The surface this antibody Fv covers on its target, a DUF402 domain-containing protein from Paenibacillus, combines helices, short stretches of strand and several loops, with hydrophobic and charged side chains close together. All structures and binding outcomes here are computed, with no experiment behind them.

Target: MKQKIANRPHWSRIVQKRYYQRNVNDDVFEGYVSFLCLDKVREPLFVQYAEERICIAADGYTWLMLFPANRHHSITVMLDTQDQVLQWYFDIIKHMELNDEGVPVIHDLYLDLVLLPGGSYHILDEEELQEALDNGTIGTEDYEMAVQELESVRQSIENGNNPYVLHVQKYVELLRECRSI

Starting binder: VH: DVQLQESGPSLVKPSQTLSLTCSVTGDSSRSGLWSWIRKFPGNRLEYMGYVIFERFVNYNPSLKSRISITRDTSKNQYYLDLNSVTTEDTATYYCANELDGYWGQGTLVTVSA VL: DIVLTQSPATLSVTPGNSVSLSCRASQSVGSLLHWYQQKSHESPRLLIKYAEFRNSGIPSRFRGRGRGTRFRLSINSVETEDFGMYFCQQLKSNPFTFGGGTKLEIK

Folding the sequences together gives this model.
């Protein structure tokens, strides 16, 4: 089961970064907000979703991460140099915890949903989840939880009421405040 | 910057469908809510509903049986249809991307026989 | 529907003095509350986002605070262009309701 650490300490692409973190308890969620400012990268990172190619990491980009406590998802919002959203990346997770330095760590359950600003979305890595079940890396309970959580996220997007999409600008404002200090 | 402008009839008869167009200029790739809001005589504002990303809608439950909000990206426009209007639907109608602070000028629609 | 109650309904002030406008929600909206100004024959103007963040171009004499059910908009040293209607809007749940407004007028 793969782990992801919010400040990306082992990501060699990042040459220079700043990291900010806040505990939040608001009406959107309770948990942590992290901002990973990619001040300098070795080379830009592009991803391909069907007919769309998107740069998700480059000099001056920011990864805004939302870590709801006691939920089975986390969200990474990639922002360009003008703080415009490039994508929402939903990770389906078993749980989130803090490491010894107080940094959020997620335990990934393979499934991901990527939402693009034009409204198209893509479900990723369904085959990896099925393989993990088939080879015994995860049990039936983890498999069913991951599928159920993904469907809940998908429904909130289709219903137009996903709170992380609706209120992303709240956290962009918080980022701007953090950078000005 | 984004600019919004409402267009459509200023007078509609009871029981007809009120149809308004919002024309958007500037950077229309913004992630946000494309909303319709109306102001009644007496300064009461009512949120009518929104479309997000041209496809996902959410309506005020009090209007849900009568309202439709749609978007046409090729024309950079979005639309309000309100069916079966009565004189109580007389209001100034605004289109807005209100989370980013962009509002149209508003258009007064009178529903009268 | 979440009900927003604004008080006072009318507030008379001499330019140069400071005022505070109140917005109370019928249930918690966290920080999901915006403040607008609307002058006669104009569209609403967004002043404060998410209870506390001034929108671009808004003078620093406008300040928002509050969380949960109780919110305030302060205007330090009111200027003549500040007279008009002020509305709050909650963004927690559809429909995103507005308060009834406070009229700020010259004393």
């Amino acid at each position: 089961m793969k782990q992801k650490i919010a400040n990306r300490p082992h990501w060699s692409r990042i040459v220079q970064k700043r990291y900010y973190q806040r505990n939040v308890n608001d009406d959107v969620f309770e948990g942590y907000v992290s901002f990973l400012c990619l001040d300098k990268v070795r080379e830009p990172l592009f991803v391909q979703y069907a007919e769309e190619r998107i740069c998700i990491a480059a000099d001056g980009y920011t990864w805004l991460m939302l870590f709801p406590a006691n939920r089975h998802h986390s969200i990474t919002v990639m922002l360009d140099t003008q703080d415009q959203v490039l994508q929402w990346y939903f990770d389906i997770i078993k749980h989130m915890e803090l490491n010894d330095e107080g940094v959020p760590v997620i335990h990934d359950l393979y499934l991901d949903l990527v939402l693009l600003p034009g409204g198209s979305y893509h479900i990723l890595d369904e085959e990896e989840l099925q393989e993990a079940l088939d080879n015994g890396t995860i049990g039936t309970e983890d498999y069913e939880m991951a599928v159920q959580e993904l469907e809940s996220v998908r429904q909130s997007i289709e219903n137009g009421n996903n709170p992380y999409v609706l209120h992303v600008q709240k956290y962009v404002e918080l980022l701007r405040e953090c950078r000005s200090i | 910057d984004v600019q919004l402008q409402e267009s459509g009839p200023s007078l509609v008869k009871p029981s007809q469908t009120l149809s308004l167009t919002c024309s958007v200029t500037g950077d229309s790739s913004r992630s946000g809510l494309w909303s319709w809001i109306r102001k009644f005589p007496g300064n009461r504002l009512e949120y009518m509903g929104y479309v997000i990303f041209e496809r996902f809608v959410n309506y005020n439950p009090s209007l849900k049986s009568r309202i439709s909000i749609t978007r046409d990206t090729s024309k950079n426009q979005y639309y309000l249809d309100l069916n079966s209007v009565t004189t109580e639907d007389t209001a100034t109608y605004y289109c807005a991307n209100e989370l980013d602070g962009y509002w149209g000028q508003g258009t007064l629609v009178t529903v009268s026989a | 529907d979440i009900v927003l109650t604004q008080s006072p309904a009318t507030l008379s002030v001499t330019p140069g003095n400071s005022v505070s406008l109140s917005c109370r929600a019928s249930q918690s909206v966290g920080s999901l509350l915006h403040w607008y100004q609307q002058k006669s024959h104009e569209s609403p103007r967004l002043l404060i986002k998410y209870a506390e963040f001034r929108n671009s171009g808004i003078p620093s004499r406008f300040r928002g605070r509050g969380r949960g059910t109780r919110f305030r908009l302060s205007i330090n040293s009111v200027e003549t262009e500040d007279f008009g209607m002020y509305f709050c809007q909650q963004l927690k749940s559809n429909p995103f309701t507005f308060g009834g407004g406070t009229k700020l007028e010259i004393k």

Numbering runs sequentially along each chain. Binder residues carry VH or VL, and unmarked residues are the target's. Each design is compared with the reference, the best so far.

## Design 1: VH 30 and VL 30

If VH Arg30Phe and VL Gly30Tyr are applied, predicted binding goes down. Both CDR1 positions only graze the target beforehand. VH Phe30 now packs against Gln84, Val85 and Gln169, and VL Tyr30 against Asp26 and Asp27. Packing on Trp88 and Gly119 is lost elsewhere, perhaps outweighing these mostly polar new neighbours.

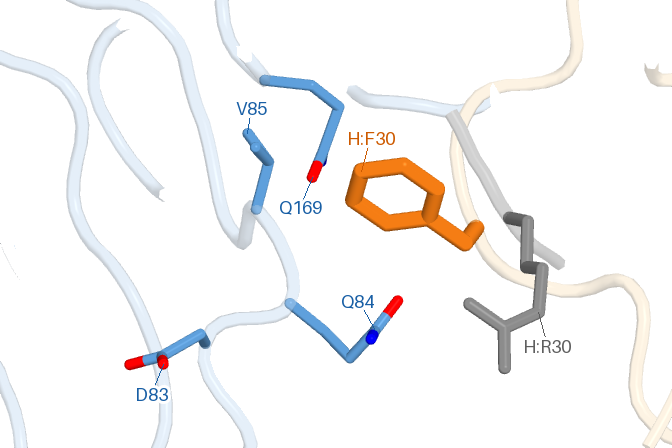
VH Arg30Phe near Gln84, Val85 and Gln169, with the old side chain gray, the new one orange and the target blue. Dashes in these pictures mark polar contacts in a single prediction; the description keeps to bonds found in a majority of the models.

## Design 2: VH 50 and VH 52

VH Tyr50His with VH Ile52Leu outperforms the reference in predicted binding and replaces it. In CDR-H2, histidine keeps tyrosine's hydrogen bond to the Gly160 backbone but gives up Leu166. Leucine settles against Gly160, which isoleucine only brushes. The pair may fit this loop more closely.

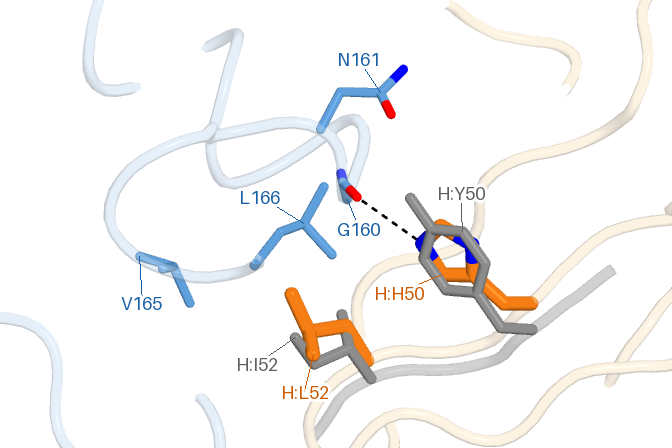
VH Tyr50His and Ile52Leu beside Gly160, Val165 and Leu166.

## Design 3: VH 53 and VL 31

Next come VH Phe53Leu and VL Ser31Asp, predicted to enhance binding, and both carry forward. VH Leu53 retains the hydrophobic contacts with Trp88, Pro117 and Val165, adds Leu115 and forms a backbone-to-backbone hydrogen bond with Gly119. The smaller side chain may let the loop sit closer. VL Asp31 turns a hydrogen bond with Lys170 into a salt bridge, though near the like-charged Asp26.

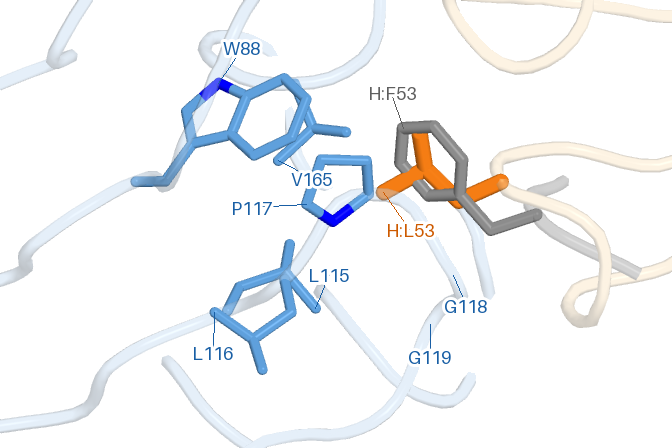
VH Phe53Leu among Trp88, Leu115, Pro117, Gly119 and Val165.

## Design 4: VH 28 and VL 31

With VH Ser28Pro and VL Asp31Thr, the modelled grip is no tighter or looser, so the reference stays. Proline drops a faint contact with Gln84. Threonine hydrogen-bonds to Lys170, and losing the salt bridge may be offset by escaping repulsion from Asp26.

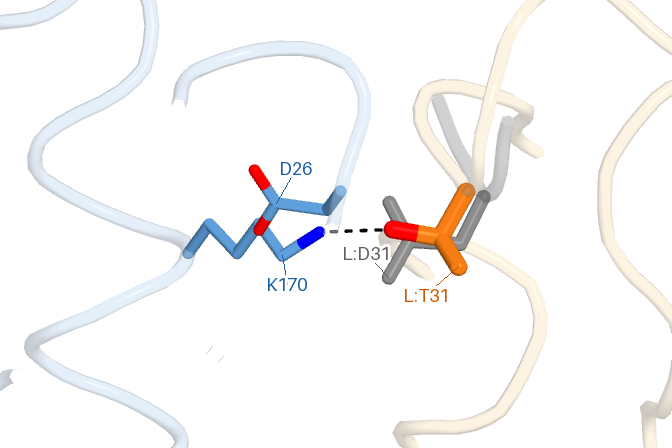
VL Asp31Thr with Asp26 and Lys170.

## Design 5: VH 55

Predicted binding after VH Arg55Leu deteriorates. Leucine still rests on Gly119, but cannot reproduce arginine's hydrogen bond to that backbone or its salt bridge with Glu158. Those polar links probably account for the difference.

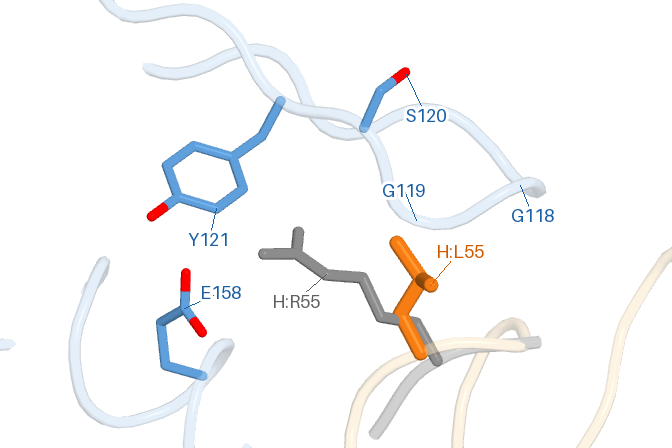
VH Arg55Leu near Gly119 and Glu158.

## Design 6: VH 28

If VH Ser28Asn is applied, expected binding stays flat, and the edit is dropped. Serine skims Gln84 and asparagine finds no lasting partner, suggesting this position contributes little.

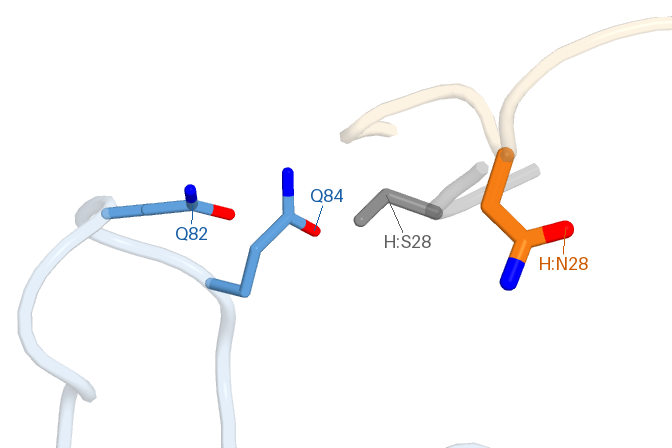
VH Ser28Asn near Gln82 and Gln84.

## Design 7: VL 50

VL Tyr50Val underperforms the reference by a wide predicted margin. The CDR-L2 tyrosine lies against Gln169 and Lys170, while valine reaches only Lys170. A short, branched side chain probably cannot cover this helix, and it offers no hydroxyl.

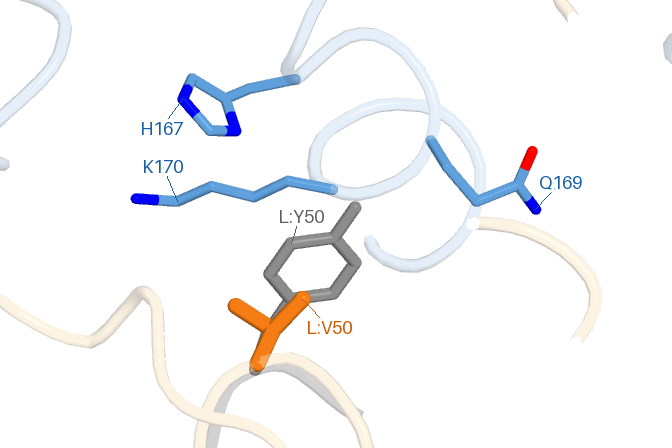
VL Tyr50Val beside His167, Gln169 and Lys170.

## Design 8: VL 96

For VL Phe96Trp, the prediction is enhanced binding, making this the new reference. Phenylalanine in CDR-L3 has no stable target contact, whereas the larger indole reaches Leu166, plausibly burying more hydrophobic surface. Elsewhere, VH Arg30 gains hydrogen bonds to the backbones of Gln82 and Asp83.

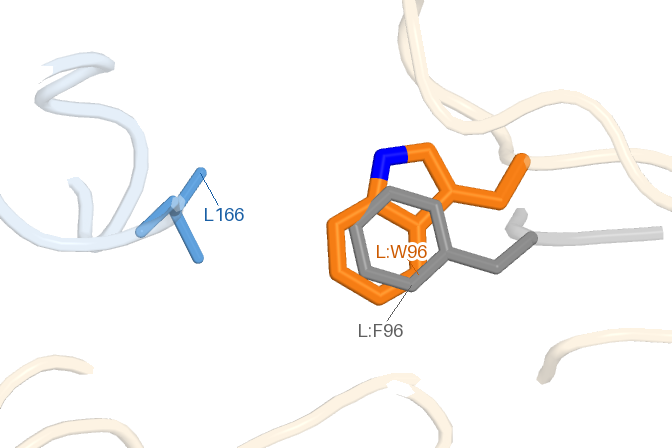
VL Phe96Trp with Leu166.

## Design 9: VH 57

The VH Val57Tyr variant's predicted grip is about the same, and the reference stands. Both side chains merely brush Glu158 and Asn159, so the extra bulk seems to go unused.

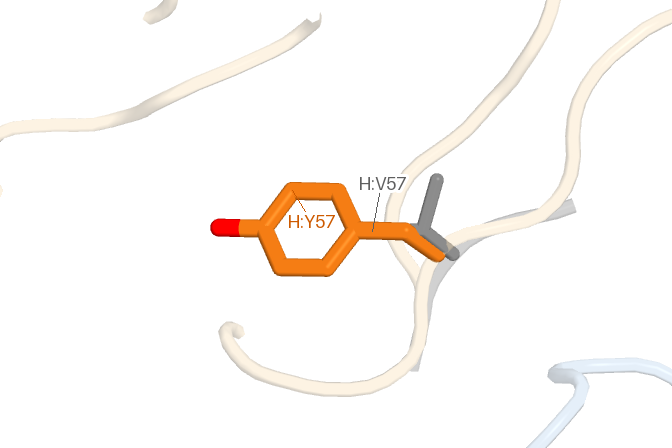
VH Val57Tyr, with no target residue close enough to draw.

## Design 10: VH 58 and VL 50

Modelled binding after VH Asn58His and VL Tyr50Phe deteriorates sharply. Histidine swaps a hydrogen bond with Asn161 for one to the Asn159 backbone. In the current reference, VL Tyr50 hydrogen-bonds to His167 and packs against it. Phenylalanine loses both interactions, lying on Gln169 and Lys170. The missing hydroxyl is a suspect, though either edit could contribute.

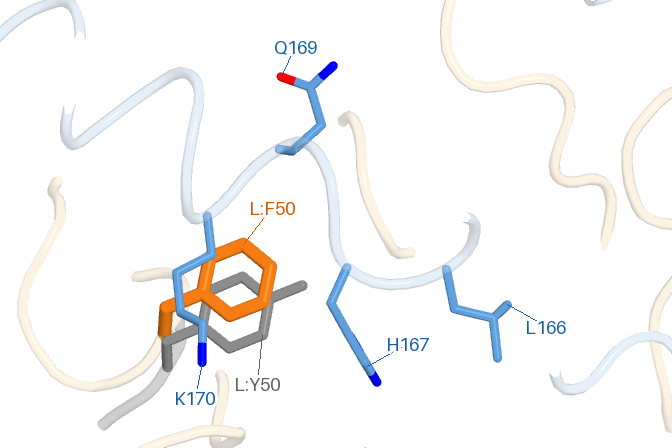
VL Tyr50Phe beside His167, Gln169 and Lys170.

## Design 11: VH 50 and VH 56

If VH His50Thr and VH Phe56Leu are applied, predicted binding falls steeply. Threonine loses the hydrogen bond to Gly160. VH Phe56 spreads across Leu115, Gly119, Tyr121, Ile157 and Glu158, but leucine only skims the last two. Both replacements look too small, and their costs cannot be separated.

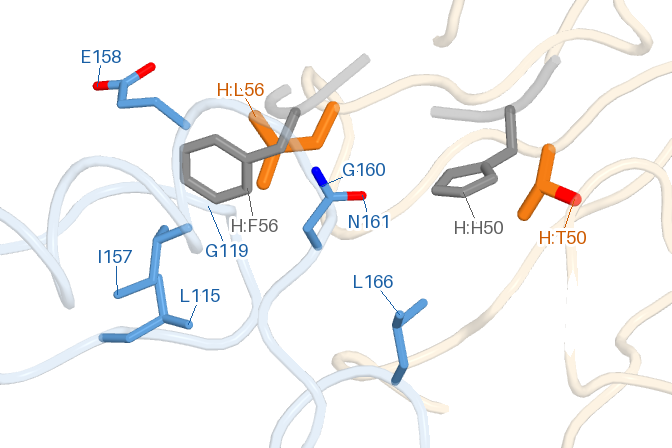
VH Phe56Leu and His50Thr near Leu115, Ile157, Glu158 and Gly160.

## Design 12: VH 52 and VL 50

VH Leu52Met with VL Tyr50Phe is predicted to underperform the reference. Methionine preserves leucine's packing on Gly160, Val165 and Leu166, while phenylalanine again loses the bond to His167. That repeat strengthens the case for the hydroxyl without isolating it.

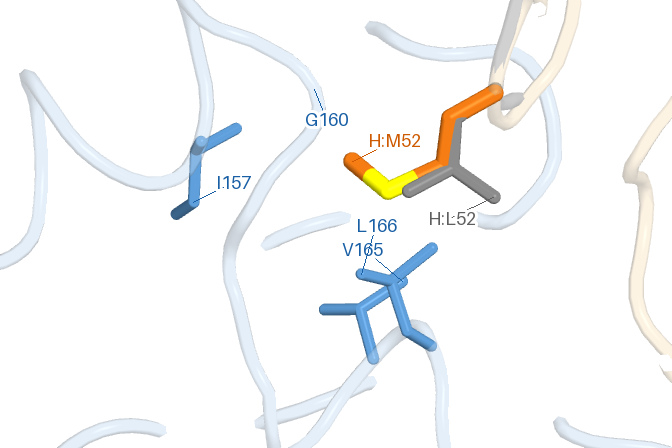
VH Leu52Met with Gly160, Val165 and Leu166.

## Design 13: VH 53 and VL 50

The prediction for VH Leu53Phe and VL Tyr50Arg is greatly reduced binding. Restoring VH Phe53 sacrifices the Leu115 contact and the Gly119 backbone bond. VL Arg50 gains a salt bridge with Glu173 but lets go of His167. The new charge pair apparently cannot cover these losses.

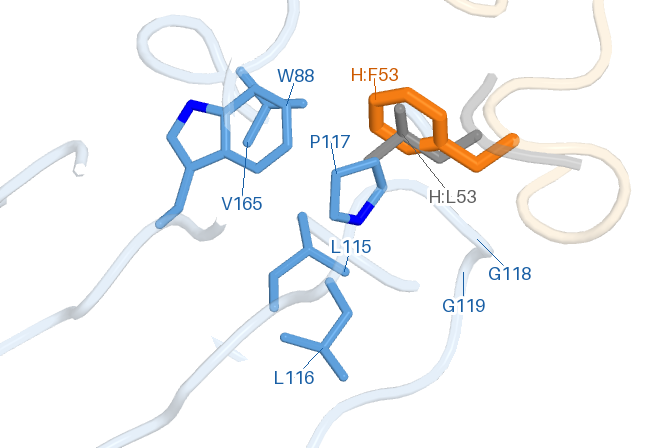
VH Leu53Phe among Trp88, Leu115, Pro117, Gly119 and Val165.

## Design 14: VL 53 and VL 91

With VL Phe53Trp and VL Leu91Phe, the computed grip is essentially unchanged, and neither edit is kept. Tryptophan trades a glancing contact with Glu177 for packing on Lys170, while VL 91 only grazes His167 either way. Larger rings seem to add little here.

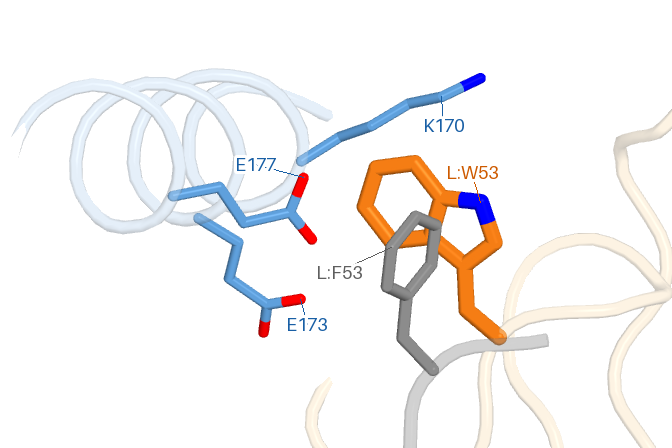
VL Phe53Trp near Lys170, Glu173 and Glu177.

## Design 15: VH 54 and VH 58

Predicted binding after VH Glu54Asp and VH Asn58Leu deteriorates. The shorter aspartate loses glutamate's contact with Gly118, and leucine cannot make asparagine's hydrogen bond to Asn161. Either loss could weaken CDR-H2's hold.

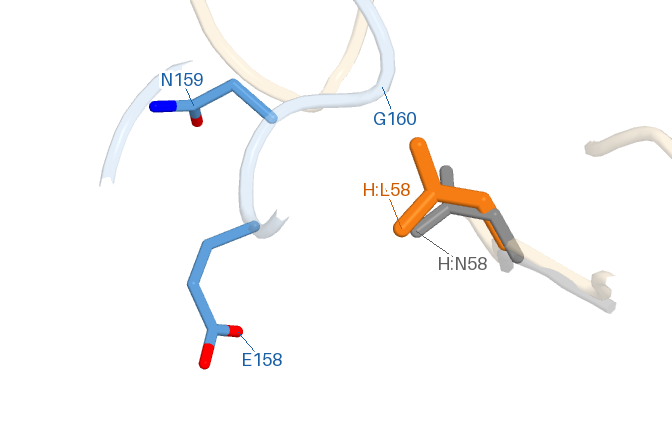
VH Asn58Leu near Glu158, Asn159 and Gly160, with the old binder laid onto the new pose.

## What this target wants

Design 8 is the best overall, with a confidently modelled interface and far better predicted binding than the start. It carries VH Tyr50His, Ile52Leu and Phe53Leu, plus VL Ser31Asp and Phe96Trp.

Final binder: VH: DVQLQESGPSLVKPSQTLSLTCSVTGDSSRSGLWSWIRKFPGNRLEYMGHVLLERFVNYNPSLKSRISITRDTSKNQYYLDLNSVTTEDTATYYCANELDGYWGQGTLVTVSA VL: DIVLTQSPATLSVTPGNSVSLSCRASQSVGDLLHWYQQKSHESPRLLIKYAEFRNSGIPSRFRGRGRGTRFRLSINSVETEDFGMYFCQQLKSNPWTFGGGTKLEIK

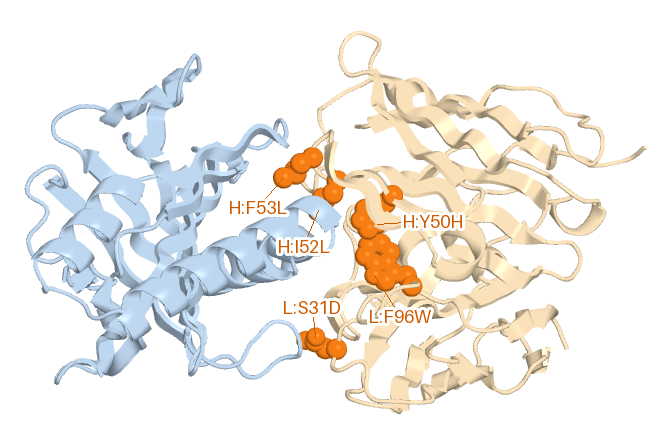
The final complex, with the target pale blue, the binder pale orange and side chains that differ from the start as orange spheres.

The predictions favor a closely fitted CDR-H2. Leucines at VH 52 and 53 cover the hydrophobic patch around Val165, and an aromatic ring at VH 56 spans Leu115, Tyr121 and Ile157. Polar partners surround them: VH His50 for the Gly160 backbone, VH Arg55 for Gly119 and Glu158, and VH Asn58 for Asn161. Of these, only VH Arg55 is tested alone.

On the other chain, they favor tryptophan at VL 96 to reach Leu166, a hydrogen-bonding or acidic residue at VL 31 for Lys170, and tyrosine at VL 50 against His167 and Lys170. Every design replacing that tyrosine fares worse.

VH 28 and VH 57 appear tolerant but offer no predicted gain. The models argue against shrinking side chains at VL 50 or VH 56, trading CDR-H2's polar links for leucine, and adding aromatics at VH 30 and VL 30 together.